# Mutations of a minibinder against a DUF4265 domain-containing protein

The target is a DUF4265 domain-containing protein.

Target sequence: MSSPDTGPPRPARDDPPPPGVGRRIKVWFRFVPREDWLPYDTEGLWATRLSADTARVDNVPFLQDGVAEGETVRFTTDADGVHWATGRVADSGNCTVRVLPVPDGPLGRDARAVHERFSPFGLGGEVFSADFPLVALTVPVGADFRAIKELLVRGRDEGWWHFEVSCATEAWREA

Starting binder sequence: MTEEEYEEEIEEIAKLFENRPGVKVAALRNLRWLPDGTTELLGAMIWVPKHLTKEEVIKHLIGYAYKKIREALQ

Predicted structure:
């Protein structure tokens, strides 16, 4: 079998780039605000475009429930060019945990101190802003879920923080 | 990203909403802690009433969230 029958390799110089694949875009989520939490109904998250209508989430969500960093979502684009999430295509295996320190508690308003309590687990984390110390942690598959849950509950019971698990996997729930 | 790149991207995104009645986009300058001890500026965004400044939005969030925490602890 010879290479002349298959032709020589062609240079790729004329292939158009995929439309927008790899570009950082903002994908917006709409939801019903929770009456017992923050009263906002949208959140725009950074994402990497994977196709004409899918993207991988690159932020930890602070407001959108049921979505974690790393998940692939489908979106539509409205007439103004805004990308709106319409559903999940593939989960990441990650959980999202949100932690808000009690302001007159032992950690005060110190988001970094909150995040440092989880240093033994090596979790990624973001803080909502310098003035609002809501910490969002990404808990990957393979993390020590039981130990993380125990720390969260202890901190809550000892008055360090309020927390919630806004995106939980089956592995997290069973641990 | 740099502060300048962040501001440019946020401005471009905000223009997509400039014709929406009654609301605007607020970029909340959320930060990610990196393994080397530095931070990365990201940008959570929400729709807010047009008349509020960014500072007023942050003060509203702080007051509302801590009220909810205090109620839950009682």
């Amino acid at each position: 079998m010879s290479s002349p029958d298959t032709g020589p390799p062609r240079p790729a110089r004329d292939d158009p780039p995929p439309p927008g694949v790899g570009r950082r875009i903002k994908v917006w989520f709409r939801f019903v605000p929770r009456e017992d939490w923050l009263p906002y109904d949208t959140e725009g998250l950074w994402a990497t475009r994977l196709s004409a209508d899918t993207a991988r989430v690159d932020n930890v969500p602070f407001l959108q429930d049921g979505v974690a960093e790393g998940e692939t979502v489908r979106f539509t684009t409205d007439a103004d060019g805004v990308h709106w999430a319409t559903g999940r295509v593939a989960d990441s295996g990650n959980c999202t945990v949100r932690v808000l320190p009690v302001p007159d508690g032992p950690l005060g308003r110190d988001a970094r101190a909150v995040h440092e309590r989880f240093s033994p687990f090596g979790l990624g984390g973001e803080v909502f802003s310098a003035d609002f110390p809501l910490v969002a942690l990404t808990v990957p598959v393979g993390a020590d879920f039981r130990a993380i849950k125990e720390l969260l509950v202890r901190g809550r019971d000892e008055g360090w923080w309020h927390f919630e698990v806004s995106c939980a996997t089956e592995a997290w729930r069973e641990a | 990203m740099t502060e300048e790149e962040y501001e440019e991207e946020i401005e471009e995104i905000a223009k997509l909403f400039e014709n929406r009645p009654g609301v605007k986009v607020a970029a909340l300058r959320n930060l990610r802690w990196l393994p080397d001890g530095t931070t990365e500026l990201l940008g959570a965004m929400i729709w807010v009433p047009k008349h509020l400044t960014k500072e007023e939005v942050i003060k509203h969030l702080i007051g509302y969230a801590y009220k909810k925490i205090r109620e839950a602890l009682q």

All structures and changes in binding described here come from computation, not from experiment.

## Arg32 to Glu

The starting binder is the first reference. Its Arg32, in strand 2, forms salt bridges with target Glu69 and Glu126 and hydrogen-bonds to the backbone of target Asp58. In a word, the prediction for glutamate here is worse. The mutant cannot be placed reliably on the target, probably because a negative charge now faces an acidic patch. Arginine is retained.

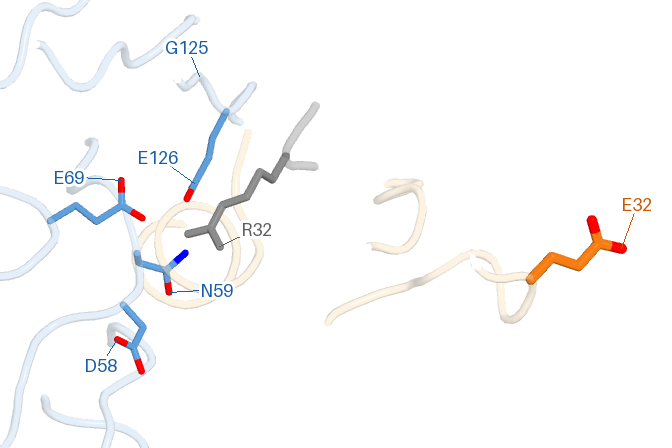
Arg32 to Glu is overlaid on the reference pose, with the old side chain gray, the new one orange and target residues, including Asp58, Glu69 and Glu126, blue. Each close-up shows one of several predicted models, with close polar atoms joined by dashes; a bond that most other predictions lack is treated as absent in the text.

## Ile13 to Leu

Binder Ile13, in helix 1, rests against target Lys26 and Trp46. The sequence containing leucine is predicted to bind about as tightly as the reference. Leu13 touches only Lys26, while binder Trp47 loses its contact with target Trp28 and its backbone hydrogen bond to target Thr42, and binder Tyr64 leaves target Pro39. These losses do not explain the unchanged outcome, and the mutation is not carried forward.

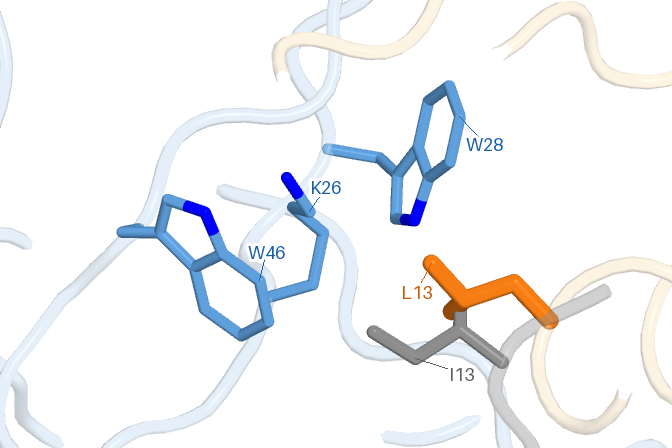
Ile13 to Leu is shown with target Lys26, Trp28 and Trp46.

## Val25 to Ala

Binder Val25, in strand 1, lies against target Trp28. Introducing alanine decreases the predicted affinity. No dependable binding mode emerges, suggesting that a lone methyl group covers too little of the indole ring. The reference is unchanged.

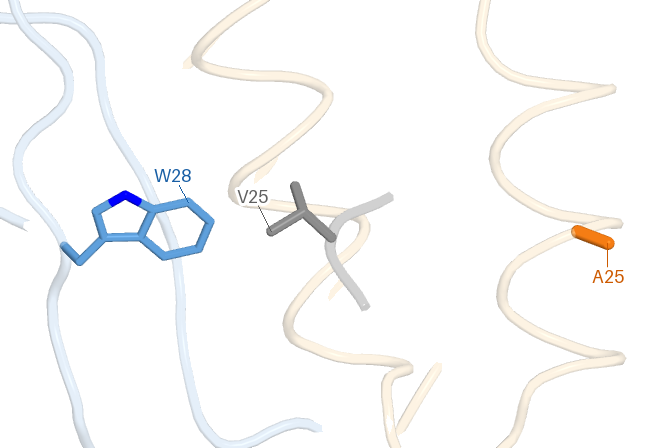
Val25 to Ala is overlaid on the reference pose beside target Trp28.

## Val25 to Asp

This mutant replaces the same valine, next to target Trp28, with aspartate. The computed verdict is worse than for the reference, and the arrangement of the complex is uncertain. Aspartate is near valine in size, but its charge is costly to bury, so the position appears to need both bulk and nonpolar character. Valine stays.

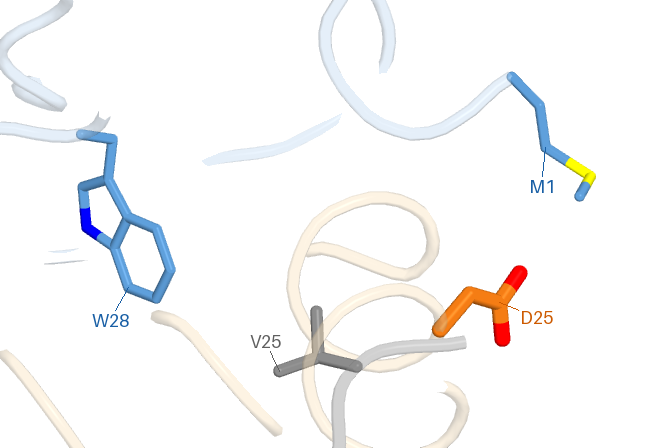
Val25 to Asp is shown with target Met1 and Trp28.

## Arg32 to Leu

Leucine replaces the binder arginine that engages target Asp58, Glu69 and Glu126. This sequence is expected to bind more loosely than the reference and is set aside. Its contacts cannot be assigned with confidence. Because leucine is uncharged, losing arginine's polar interactions seems harmful even without added repulsion.

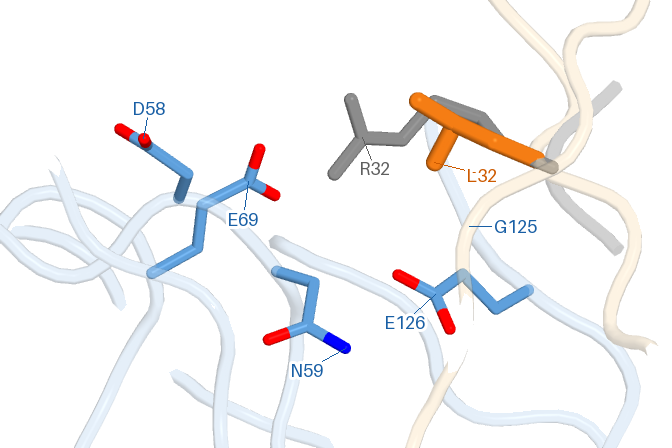
Arg32 to Leu is shown near target Asp58, Glu69 and Glu126.

## Trp33 to His

Binder Trp33, in strand 2, sits among target Ala111, Arg112, His115, Gly125, Glu126, Val127 and Val135, and its backbone pairs with that of Gly125. Introducing histidine lowers the modelled affinity, so the reference stands. The mutant has no well-defined position on the target. The polar imidazole is probably a poor match for the nonpolar surfaces of this pocket.

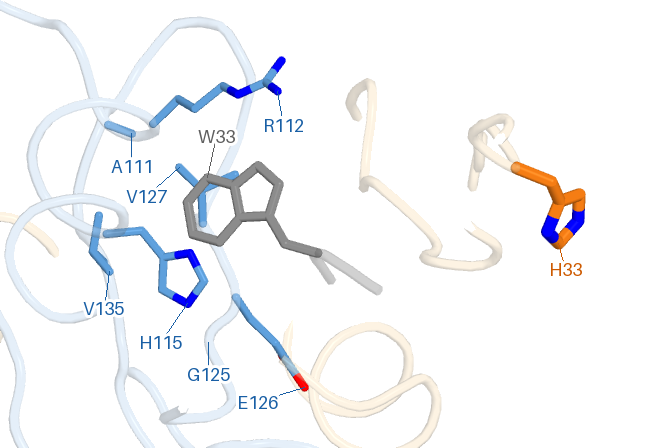
Trp33 to His is overlaid on the reference pose among target Ala111, Arg112, His115, Val127 and Val135.

## Met1 to Gln

Met1, at the binder's amino terminus, only grazes target Arg24. Put briefly, glutamine is predicted to be worse, and it is not kept. The model no longer settles on a trustworthy complex, a result that so marginal a contact does not explain.

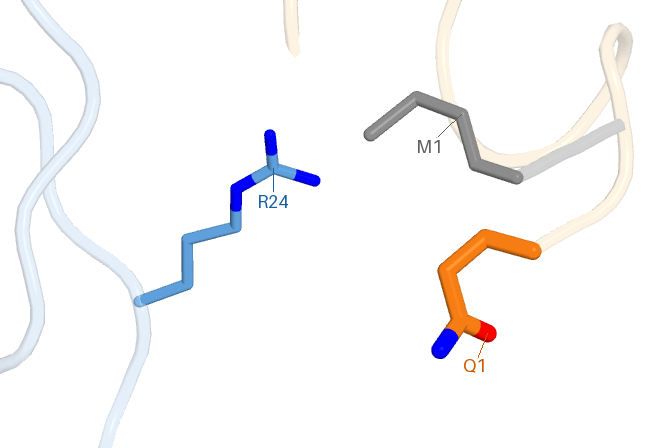
Met1 to Gln is shown beside target Arg24.

## Tyr66 to Leu

Binder Tyr66, in helix 2, contacts target Leu100, Pro103 and Arg109. The sequence containing leucine is computed to bind less tightly than the reference. Its placement is unreliable, but the shorter side chain plausibly fails to span the surface covered by the flat aromatic ring. Tyrosine is retained.

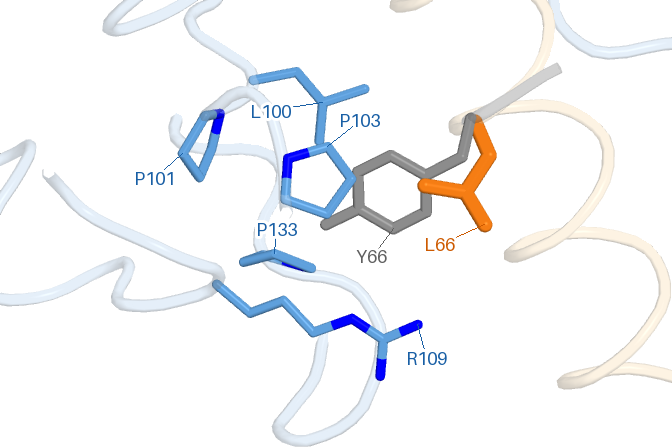
Tyr66 to Leu is overlaid on the reference pose near target Leu100, Pro103 and Arg109.

## Glu9 to Pro

Binder Glu9, within helix 1, leans on target Trp46. Introducing proline reduces the expected affinity, and the mutation is dropped. No convincing bound structure results. Proline lacks the amide hydrogen needed for helical hydrogen bonding, so it may distort this part of the binding face.

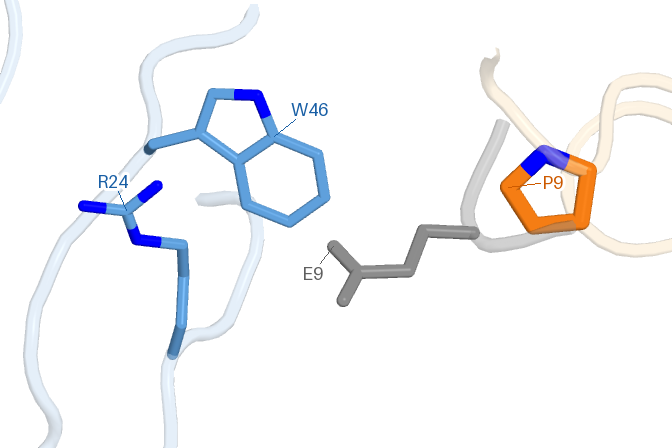
Glu9 to Pro is shown with target Arg24 and Trp46.

## Leu73 to Ser

Binder Leu73, at the end of helix 2, touches target Val102. In a word, the prediction for serine is better, and this mutant becomes the reference. Ser73 makes no persistent contact with the target in this model, so the contacts do not account for the gain. A small polar residue may simply suit a partly exposed helix end.

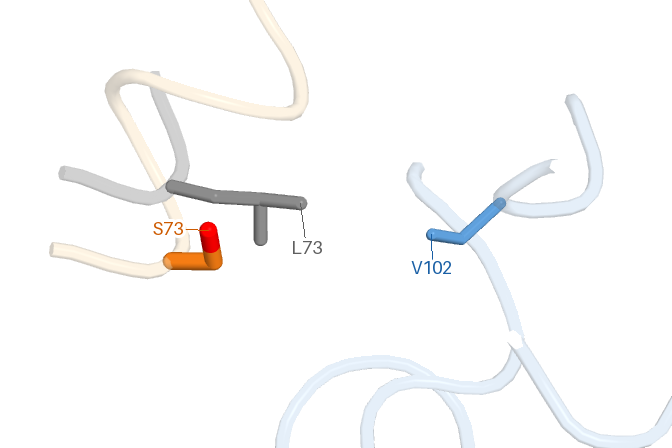
Leu73 to Ser is shown beside target Val102.

## Arg20 to His

Binder Arg20, in the loop after helix 1, forms salt bridges with target Asp78 and Asp80. The sequence containing histidine is predicted to bind far more loosely than the Ser73 reference and is discarded. Its orientation on the target is unresolved. Shorter and mostly neutral, histidine probably cannot maintain the pairing with this acidic loop.

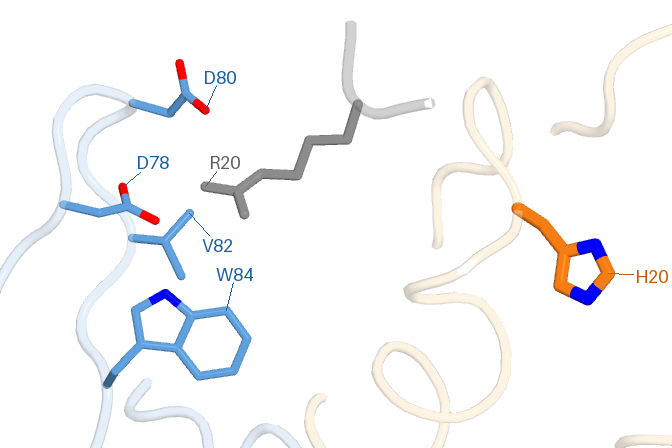
Arg20 to His is overlaid on the reference pose with target Asp78, Asp80, Val82 and Trp84.

## Arg32 to Tyr

Tyrosine takes the place of the binder arginine that pairs with target Glu69 and Glu126 and bonds to the Asp58 backbone. Introducing it sharply decreases the computed affinity, so arginine stays. The mutant yields no credible complex. Acidic, aliphatic and aromatic replacements all fare worse, pointing to a need for positive charge and long-reaching hydrogen-bond donors.

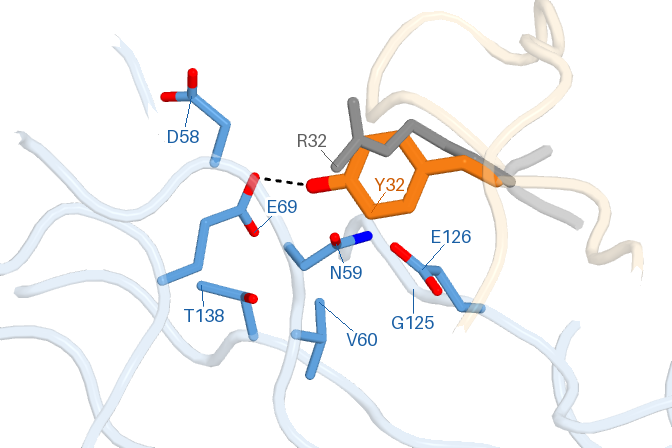
Arg32 to Tyr is shown near target Asp58, Asn59, Glu69 and Glu126.

## Trp33 to Phe

Phenylalanine replaces the binder tryptophan in the pocket that includes target Ala111, Arg112, His115, Val127 and Val135. The computed verdict is better, and the mutation joins Ser73 in a new reference.

Phe33 keeps the same neighbours and the backbone pairing with target Gly125. The backbones of binder Gly37 and Gly43 gain hydrogen bonds to target Arg112 and Trp46, respectively, and binder Leu31 reaches target Ala130. Meanwhile, binder Trp47 parts from target Arg30, and binder Leu61 from target Leu38. Taken with the histidine mutant, this suggests that the pocket prefers a nonpolar ring but does not need tryptophan's full size.

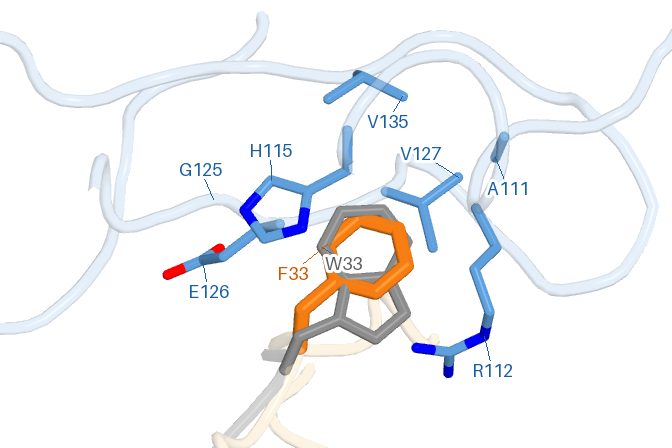
Trp33 to Phe is shown among target Ala111, Arg112, His115, Val127 and Val135.

## Leu28 to Phe

Binder Leu28, in strand 1, lies against target Phe128. The sequence containing phenylalanine here is predicted to bind far more tightly, and it becomes the reference.

Phe28 still contacts Phe128, now joined by binder Ala44. Binder Asn30 gains hydrogen bonds to target Asn59 and the backbone of target Val127, while leaving target Phe62. Binder Leu31 and Leu42 lose their respective contacts with target Ala130 and Glu126. The gain may reflect aromatic packing that also seats the neighbouring binder loop more favorably.

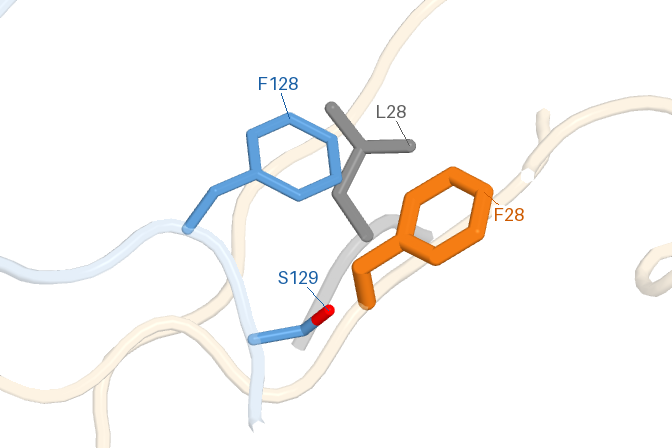
Leu28 to Phe is shown with target Phe128 and Ser129.

## Leu31 to Val

Binder Leu31, in strand 2, both rests on target Val127 and pairs with its backbone. Introducing valine leaves the predicted affinity essentially unchanged. Val31 keeps the backbone hydrogen bond but loses the packing, implying that the main chain matters more here. The reference keeps leucine.

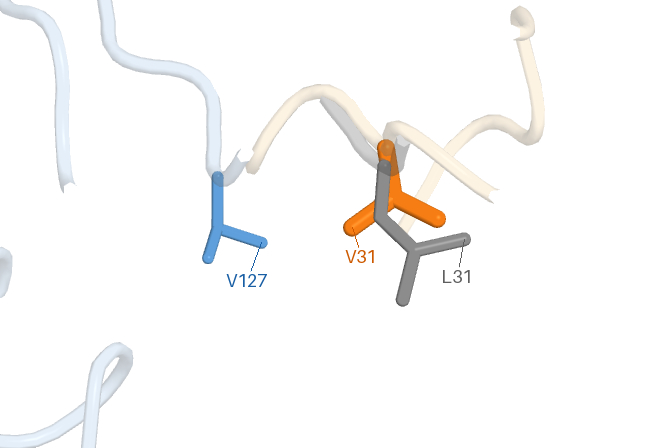
Leu31 to Val is shown beside target Val127.

## Leu31 to Ile

Isoleucine replaces the same leucine opposite target Val127. In a word, the prediction is neutral, and the mutation is not adopted. Ile31 preserves both the hydrogen bond and the packing. Elsewhere, binder Leu42 regains target Glu126 and binder Ala72 loses target Glu164. The position appears tolerant of branched aliphatic side chains.

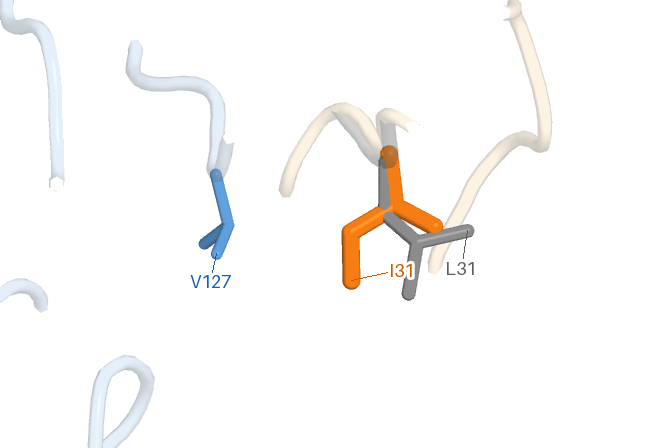
Leu31 to Ile is shown beside target Val127.

## Leu28 to Phe, Trp33 to Phe and Leu73 to Ser combined

The best design carries these three mutations. It is predicted to bind far better than the starting binder, and its interface is modelled with confidence.

Final binder sequence: MTEEEYEEEIEEIAKLFENRPGVKVAAFRNLRFLPDGTTELLGAMIWVPKHLTKEEVIKHLIGYAYKKIREASQ

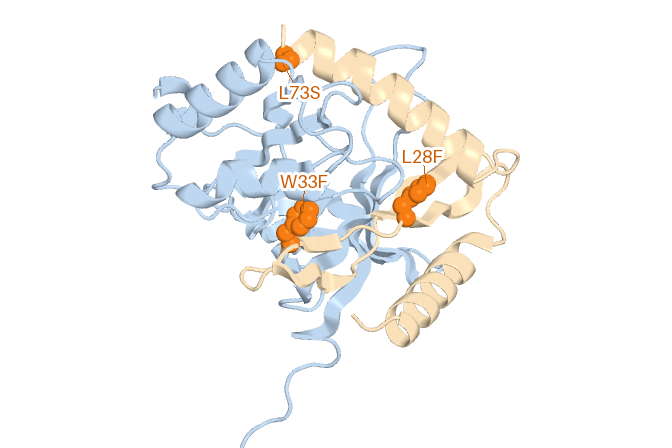
The whole final complex is shown with the target pale blue, the binder pale orange and the mutated side chains Phe28, Phe33 and Ser73 as orange spheres.

## What the target wants from a binder

The predictions favor a binder that pairs its strands with the target's: binder residues 30, 31 and 33 with the backbone of target Phe128, Val127 and Gly125, and binder Met45 and Trp47 with target Gly44 and Thr42. Around this framework they favor nonpolar rings, with binder Phe28 against target Phe128 and binder Phe33 in the pocket beside target His115. Binder Val25 on target Trp28 and binder Tyr66 on target Leu100 and Pro103 extend the packing. Arginine is preferred at binder positions 20 and 32, each facing an acidic patch.

There is latitude at binder position 13, for isoleucine or leucine, and at 31, for either of these or valine. Serine is favored over leucine at 73. In the final model it contacts target Arg156, His162 and Phe163, although it has no stable partner when first introduced.

The predictions disfavor replacing either arginine, shrinking or charging Val25, placing a polar ring at 33, exchanging Tyr66 for leucine and putting proline into helix 1. They also disfavor glutamine at binder position 1, for reasons the contacts leave unclear.